Our target today is a putative PIN-family toxin from a toxin-antitoxin system of Candidatus Uhrbacteria, possibly just one domain of the protein.

Here is the target: MAQPPRVILDTSVIIAGLISPHGGSAKVIQACCRGTLLCAVSDSTGDEISRNIDKVGGGVLPGYRALLSSGLGVVNPTSSAVDSFTSFTDPDDAHLLAACDEWEADYLVSLNRKHLLGNERAQSSVRARIITPKKLIEGLGL

And here is our starting design, a 66-residue minibinder: MSLSSARVKITLSSGRIIFLGVEDGEIRFFDENGNLIELSKEEAKSMSPLAKELIEMLEEDLEYQD

Modelled complex:
């Protein structure tokens, strides 16, 4: 029996899915909750959400905490591992590449077109496919 | 686990507090009381780069068709 794809979700996907329960990010998150995907976030994702509480009011932080309670994994790469990826993408996103490497993710799901999607250096640095929610849904038949 | 809809608090450069959400598959702005509002062109232009980026990501994410 094949193992579920291992997926890292970036902050953009978490926020988008919690704001828009009928969008692509939400569908990916729901697949995580059902076990169709094995999902995790970087340790820094929780910090990003917590630090932006004024900007993400309403149910984003409580919704994220509910996802953690439902079994969303958390990858905590060392600072030296994160530092090794800062030359491949924006320093604020290097933790995602480090998490993908440490956790052996198959996919990094993102809406970040500025620093991750279409970034050939970032893509070359990890085995994970850096991909949008829409493309993941289409490719896996979610 | 089911997802619940959330809204993102945005503080404009003027100090005005608005809330970003999605309603009926479309991006909407609300006041502190939950009333639907419209932003002026100046207000929309004055959003932080982070807020503008989130809106662009939401627009793309909403183009998904089940």
């Amino acid at each position: 029996m094949a193992q579920p794809p291992r997926v890292i979700l970036d902050t953009s996907v978490i926020i988008a899915g919690l704001i828009s329960p009928h969008g692509g990010s939400a569908k990916v998150i729901q697949a995580c909750c059902r076990g169709t995907l094995l999902c995790a976030v970087s340790d820094s994702t929780g910090d990003e959400i917590s630090r932006n509480i004024d900007k993400v009011g309403g149910g984003v932080l409580p919704g994220y905490r509910a996802l953690l309670s439902s079994g969303l994994g958390v990858v905590n790469p060392t600072s030296s591992a994160v530092d090794s990826f800062t030359s491949f993408t924006d320093p604020d996103d290097a933790h995602l590449l480090a998490a993908c490497d440490e956790w052996e993710a198959d996919y990094l799901v993102s809406l970040n077109r500025k620093h991750l999607l279409g970034n050939e250096r970032a893509q070359s640095s990890v085995r994970a496919r850096i991909i949008t929610p829409k493309k993941l849904i289409e490719g896996l038949g979610l | 686990m089911s997802l619940s809809s959330a809204r993102v608090k945005i503080t404009l450069s003027s100090g005005r507090i608005i809330f970003l959400g999605v309603e009926d598959g479309e991006i909407r702005f609300f006041d502190e009381n939950g009333n639907l509002i419209e932003l002026s062109k100046e207000e929309a232009k004055s959003m932080s780069p982070l807020a503008k980026e989130l809106i662009e990501m939401l627009e793309e994410d909403l183009e998904y068709q089940d």

Every structure you will meet is a model, and every gain, loss or tie is a computational estimate rather than a measurement.

Let's see how the binder sits. Near its N-terminus, S5 and A6 hydrogen-bond to the backbone of the target's I19 and L18. Along its second helix, M57 rests on the target's S12, L111 and N112, L58 covers A16 and I19, E60 pairs with R113, and D61 hydrogen-bonds to G24 and S25. In its tail, Y64 and D66 both engage the target's K27.

We mutate only the binder, and compare each candidate with the best design so far, which I'll call the template.

## Candidate 1: A6F

We begin with A6F, and the predicted effect is neutral. This loop residue keeps its backbone hydrogen bond to the target's L18, while its other contacts shift from G59 and V60 to L18, G59 and G63. The ring seems to trade one patch of surface for another, so we keep the template.

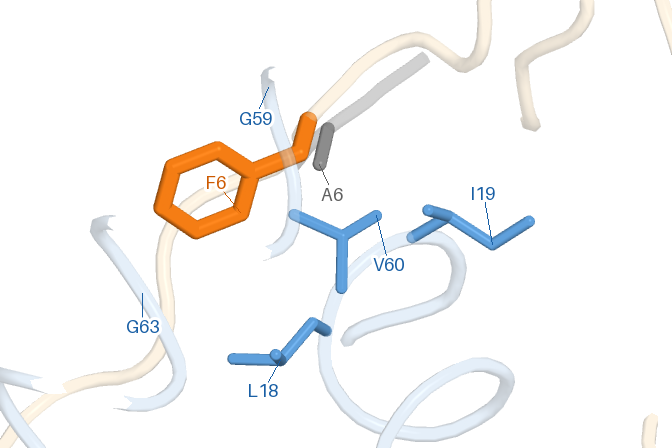
A6F beside the target's L18, G59, V60 and G63, with the old side chain gray, the new one orange and target residues blue. Each close-up shows one of several predicted models, with close polar atoms joined by dashes; the text goes by what most predictions agree on, which may be fewer bonds.

## Candidate 2: E60L

E60L, in the second helix, gives a better predicted binder. Glutamate forms a salt bridge with the target's R113, whereas leucine lies against both R113 and L111. The binder's D61 also gains contact with the target's A16, and its Y64 with K134.

Why might losing a salt bridge help? Exposed charges are already well served by water, and arginine has a long hydrocarbon stem, so covering that stem together with a leucine may be worth more. This becomes the template.

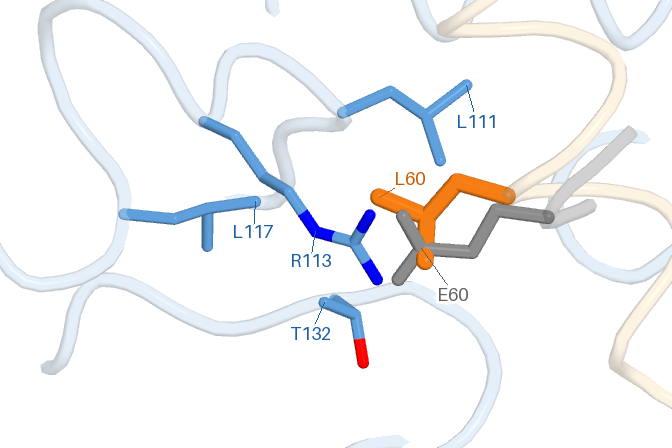
E60L with the target's L111, R113, L117 and T132.

## Candidate 3: K9R

With K9R, in the first strand, predicted binding is essentially unchanged. Lysine rests against the target's K55, while arginine forms a salt bridge with D54. The new charge pair brings no evident advantage, and the template stays.

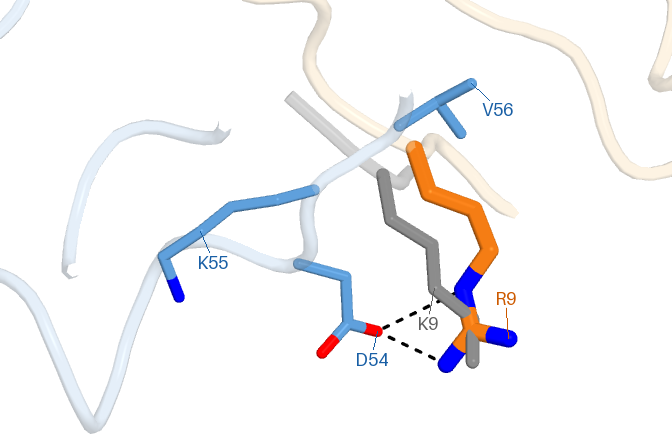
K9R near the target's D54, K55 and V56.

## Candidate 4: V8Y, D61Y

Combine V8Y with D61Y and we have a far poorer predicted binder, with no reliable placement on the target. In the template, V8 contacts the target's I19 and I53, and D61 nestles against A16, G24, S25 and L111, hydrogen-bonding to G24 and S25. Tyrosine may be too bulky at either site, but we can't separate the two. We keep neither.

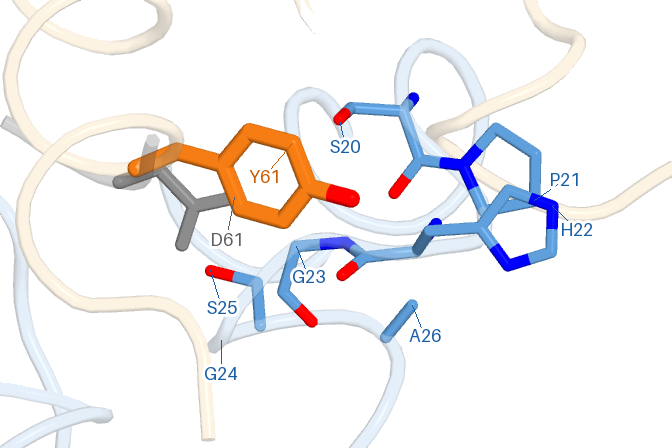
D61Y laid onto the template's pose, by the target's S20 through A26.

## Candidate 5: V22F, L60S

For V22F with L60S, the predicted effect is strongly negative. In the second strand, phenylalanine extends valine's contact with the target's I19 and S20 to P21 and H22. Serine at 60, however, only grazes the target's L111 and leaves R113, and the binder's D61 loses A16.

New polar contacts elsewhere don't rescue the pair, which we drop. Uncovering the patch under position 60 is a plausible cause, though the ring may contribute.

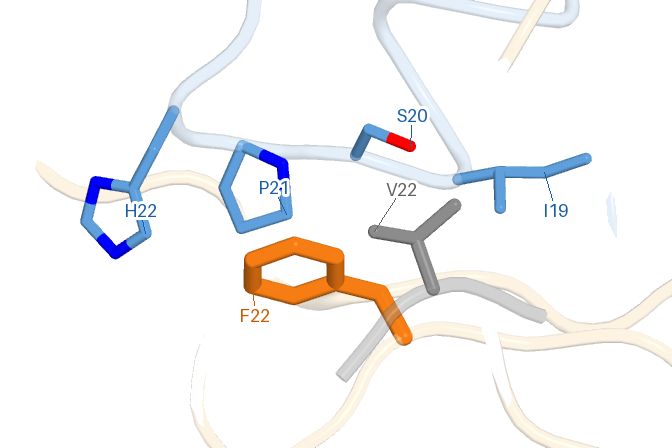
V22F alongside the target's I19, S20, P21 and H22.

## Candidate 6: L50E, M57I

Next come L50E and M57I, both in the second helix, and the predicted effect is positive. L50 only brushes the target's N52, whereas glutamate makes a salt bridge with K55. Isoleucine at 57 keeps methionine's contacts with the target's S12 and L111 but gives up N112. The binder's V8 also loses the target's I53, and D61 its backbone bond to G24.

The gain could come from the charge pair, the less flexible isoleucine, or both. Both enter the template.

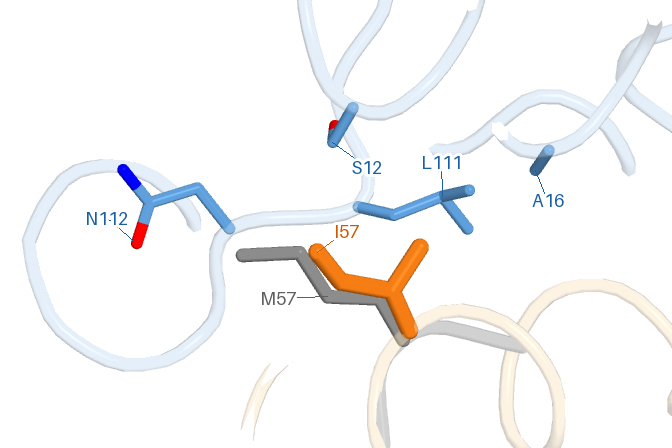
M57I with the target's S12, A16, L111 and N112.

## Candidate 7: K9R

On this template, K9R is neither a better nor a poorer predicted binder. K9's backbone bond to the target's G57 gives way to glancing contact with D54 and K55, while the binder's D61 regains its bond to G24. Position 9 keeps changing partners, which suggests a loosely held edge. Lysine stays.

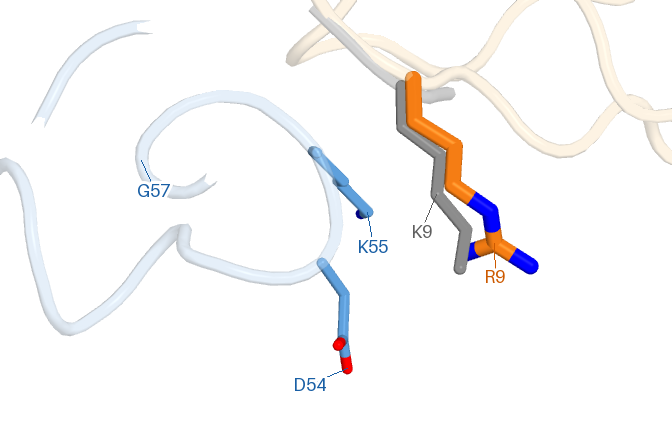
K9R near the target's D54, K55 and G57.

## Candidate 8: I57M, L60E

I57M and L60E restore two starting residues and yield a poorer predicted binder. Methionine touches the target's S12 and L111, just as isoleucine does. Glutamate recovers the salt bridge to R113 but abandons L111. Despite some added contacts elsewhere, the binder's S5 loses its bond to the target's I19, and D61 loses A16.

This agrees with candidate 2, which isolates the advantage of leucine at 60. The template stands.

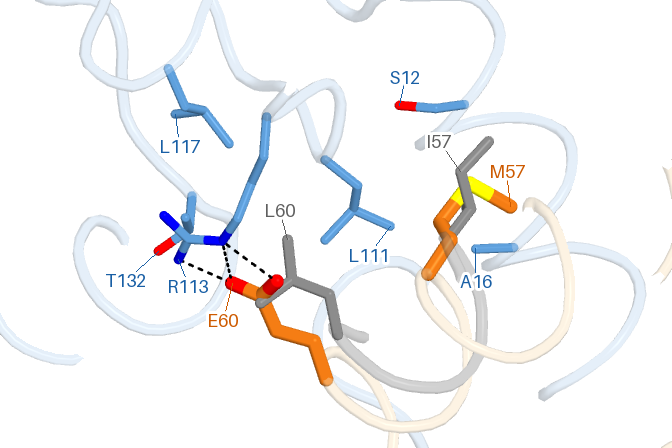
I57M and L60E among the target's S12, A16, L111 and R113.

## Candidate 9: L3K, A6Y, L58D, L62S

Now take L3K, A6Y, L58D and L62S together. The predicted effect is sharply negative, and no trustworthy complex emerges. In the template, L3 contacts the target's A26 and I29, A6 meets L18 and V60, L58 covers A16 and I19, and L62 skims S20.

Putting charges on the nonpolar patches under positions 3 and 58 is probably costly, although we can't single out one mutation. We discard the set.

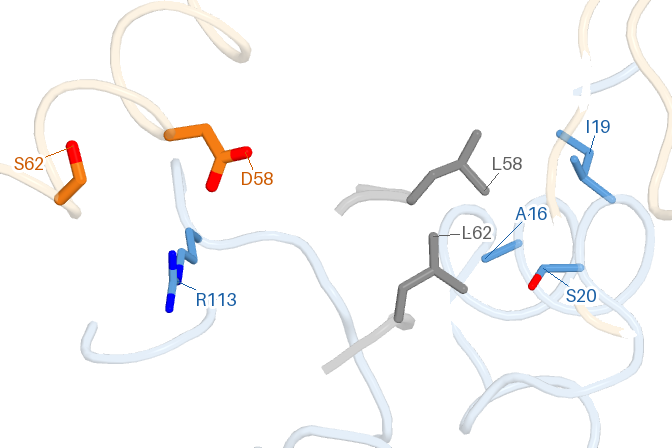
L58D and L62S laid onto the template's pose, near the target's A16, I19, S20 and R113.

## Candidate 10: E50V, L60R

E50V plus L60R makes a poorer predicted binder. Valine loses the salt bridge to the target's K55 and hardly reaches N52. Arginine at 60 hydrogen-bonds to the backbone of the target's L111, but brings its positive charge close to R113. The lost attraction and the new repulsion could each explain the result, and neither mutation goes forward.

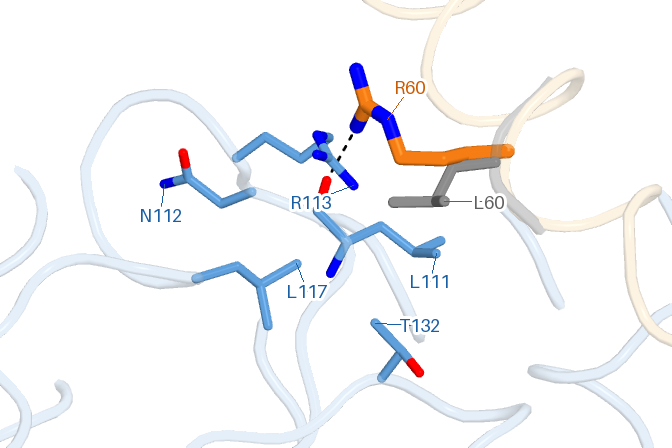
L60R beside the target's L111, N112 and R113.

## Candidate 11: L58F

L58F alone gives a much poorer predicted binder. Phenylalanine touches the same target residues as leucine, A16 and I19, so look farther away. Although A6 and D61 gain contacts, the binder's L3 loses the target's I29, and S5 loses both P21 and its bond to I19. Perhaps making room for the ring disturbs the seating of the N-terminal loop. We retain leucine.

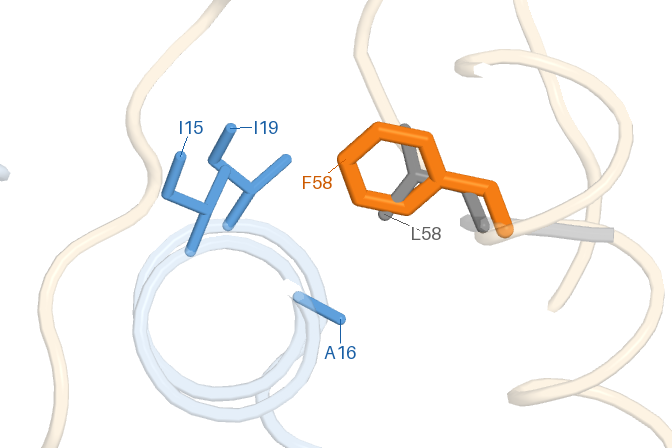
L58F against the target's I15, A16 and I19.

## Candidate 12: L58Y

What about L58Y? The predicted effect is large and negative. Tyrosine also contacts the target's A16 and I19, and the binder's S5 again lets go of I19 and P21. This time A6 loses its backbone bond to the target's L18 too, while D61 and Y64 gain bonds to G24.

Both rings fare badly, which suggests that shape matters here as well as hydrophobicity. The template is unchanged.

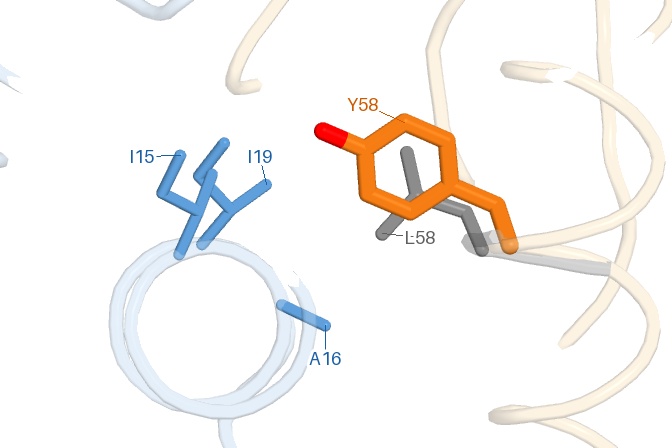
L58Y against the target's I15, A16 and I19.

## Candidate 13: I57F

One residue along, I57F leaves predicted binding about level. Phenylalanine keeps the target's S12 and L111 and adds N112. The binder's D61 gains a bond to the target's G24, while L3 loses A26. Position 57 apparently has room for a ring, unlike its neighbor, but without a gain we stay with isoleucine.

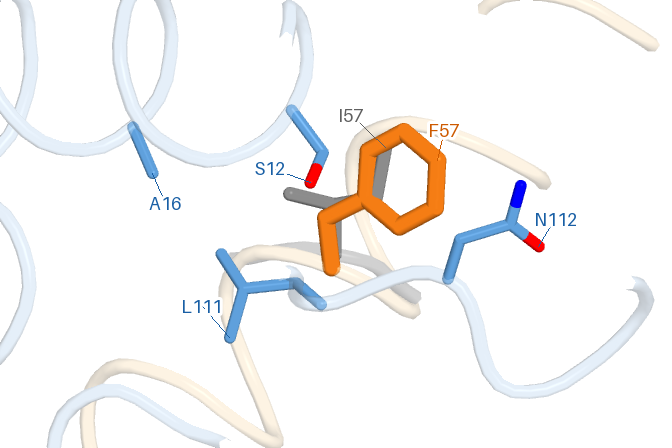
I57F with the target's S12, A16, L111 and N112.

## Candidate 14: S5G, A6E, K9R, I18V

Together, S5G, A6E, K9R and I18V produce a better predicted binder. Glycine gives up serine's hydrogen bond to the target's I19 and only lightly touches the area. Glutamate at 6 keeps the backbone bond to the target's L18 and the contact with V60, and adds packing against L18 and G59. R9 loses lysine's bond to the target's G57 and just skims V56. Position 18, in the binder's second strand, has no lasting target contact either way.

Glycine's flexibility might help the loop settle, but the contacts don't clearly explain the gain. All four join the template.

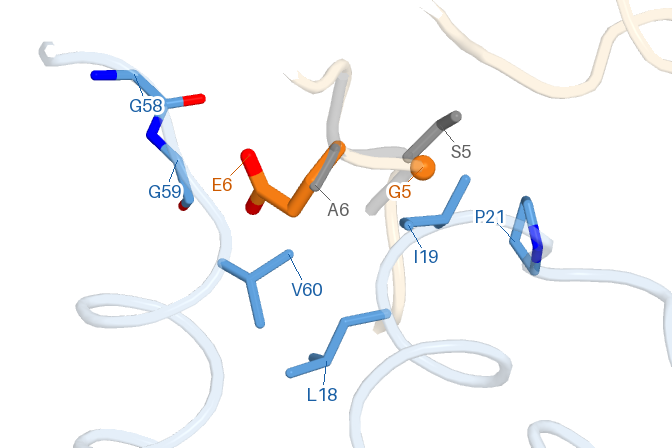
A6E and S5G near the target's L18, I19, P21, G59 and V60.

## Candidate 15: G5S, E6P, K41N, L60A

With G5S, E6P, K41N and L60A, the predicted effect is heavily negative. Serine recovers the bond to the target's I19. Proline keeps the packing at position 6 but, having no amide hydrogen, loses the backbone bond to the target's L18. Position 41, in the first helix, makes no steady contact before or after, and alanine at 60 scarcely reaches the target's L111 and R113.

The binder's M1 also leaves the target's C33, A66 and L67. Several of these losses could matter, and we keep the template.

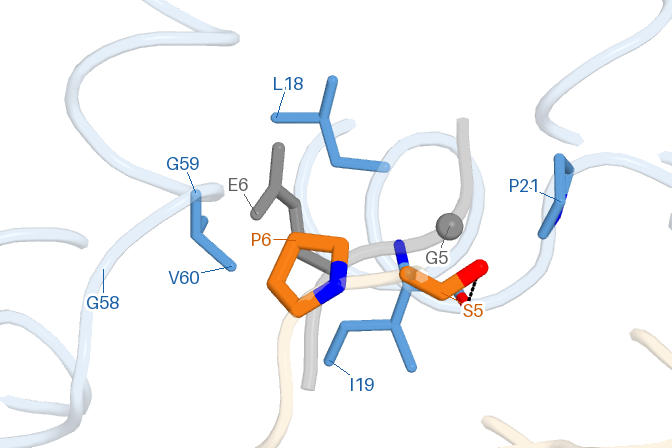
E6P and G5S near the target's L18, I19, P21, G59 and V60.

## Candidate 16: M1L, G5Y, L54V, D61F

M1L, G5Y, L54V and D61F give a far poorer predicted binder, whose position on the target is uncertain. In the template, M1 lies on the target's C33, A66 and L67, G5 passes close to L18, I19 and P21, and L54 contacts I19.

Phenylalanine can't reproduce D61's side-chain hydrogen bonding at the target's S25. That echoes candidate 4, though neither isolates position 61. None of these mutations is kept.

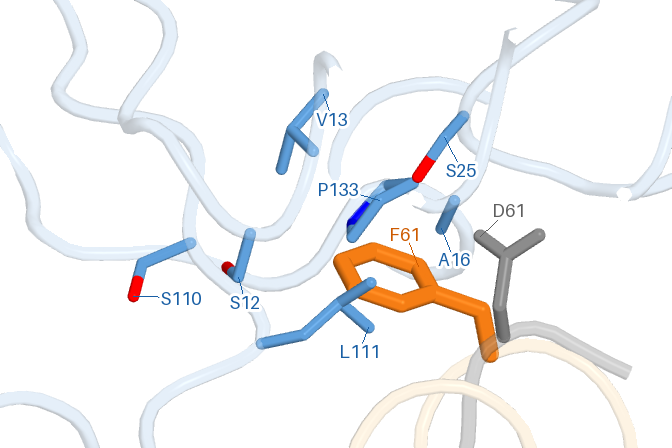
D61F laid onto the template's pose, near the target's S12, A16, S25, L111 and P133.

## Candidate 17: L58D, L62A

For L58D with L62A, the predicted effect is severely negative, again without a dependable pose. L62 has only marginal contact with the target's S20, while L58 covers A16 and I19. The likelier problem is therefore aspartate, which would have to shed water against nonpolar side chains, although L62A isn't tested alone. The template remains.

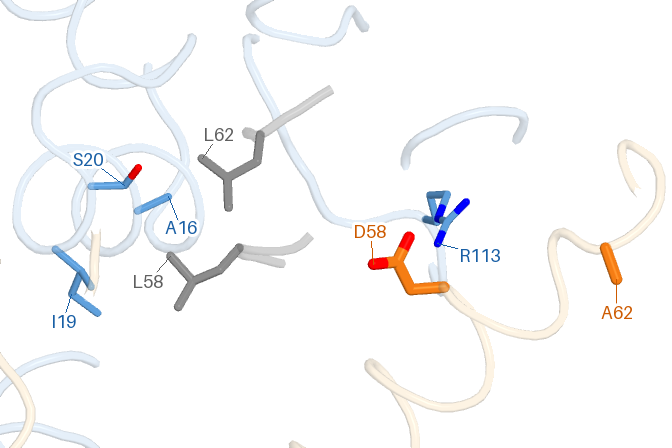
L58D and L62A laid onto the template's pose, near the target's A16, I19, S20 and R113.

## Candidate 18: S2A, L3A, V22M, L58I

S2A, L3A, V22M and L58I add up to a poorer predicted binder. Position 2 has no steady contact either way. L3 fits against the target's P21, A26, I29 and Q30, whereas alanine merely brushes P21 and H22, and the binder's M1 loses its patch too. Methionine at 22 adds the target's I19 to S20, while isoleucine at 58 keeps I19 but loses A16.

The binder's tail gains backbone bonds, but these apparently don't offset the lost packing. We leave this set behind.

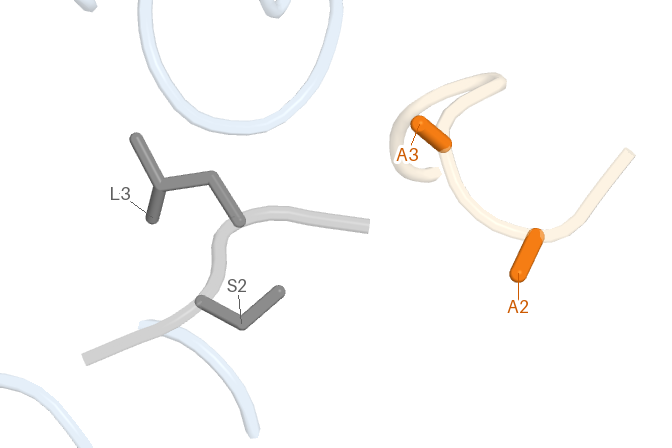
L3A and S2A, with the old binder laid onto the new pose and no target residue close enough to draw.

## What this target wants

Our best design is candidate 14: MSLSGERVRITLSSGRIVFLGVEDGEIRFFDENGNLIELSKEEAKSMSPEAKELIEILELDLEYQD

It carries S5G, A6E, K9R, I18V, L50E, M57I and E60L, and it is a far better predicted binder than the start, with a confidently modelled interface.

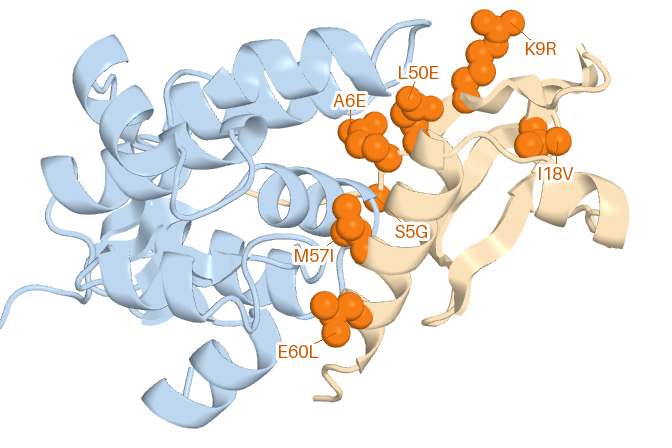
The final complex, with the target pale blue, the binder pale orange and side chains that differ from the start as orange spheres.

So what do the predictions favor? The clearest lessons lie in the binder's second helix. They favor leucine at 58, over the target's A16 and I19, and leucine at 60, across L111 and R113. Position 57 takes a hydrophobic side chain against the target's S12 and L111, and tolerates a ring. Aspartate at 61 suits the target's S25, though it is never changed alone. Glutamate at 50 arrives with a gain, but its salt bridge isn't among the final design's main contacts.

Around that helix, the favored design has hydrophobic M1 on the target's C33, A66 and L67, and L3 by A26 and I29. Position 6 offers a backbone hydrogen bond to the target's L18, V8 and L54 cover I19, and Y64 and D66 supply polar partners for K27.

The predictions argue most directly against rings at 58 and glutamate at 60. From combined mutations, they also caution against charge at 58, small residues or arginine at 60, rings at 61, proline at 6, and a shortened or charged side chain at 3. Above all, they favor nonpolar side chains that fit their patch while leaving the rest of the binder seated.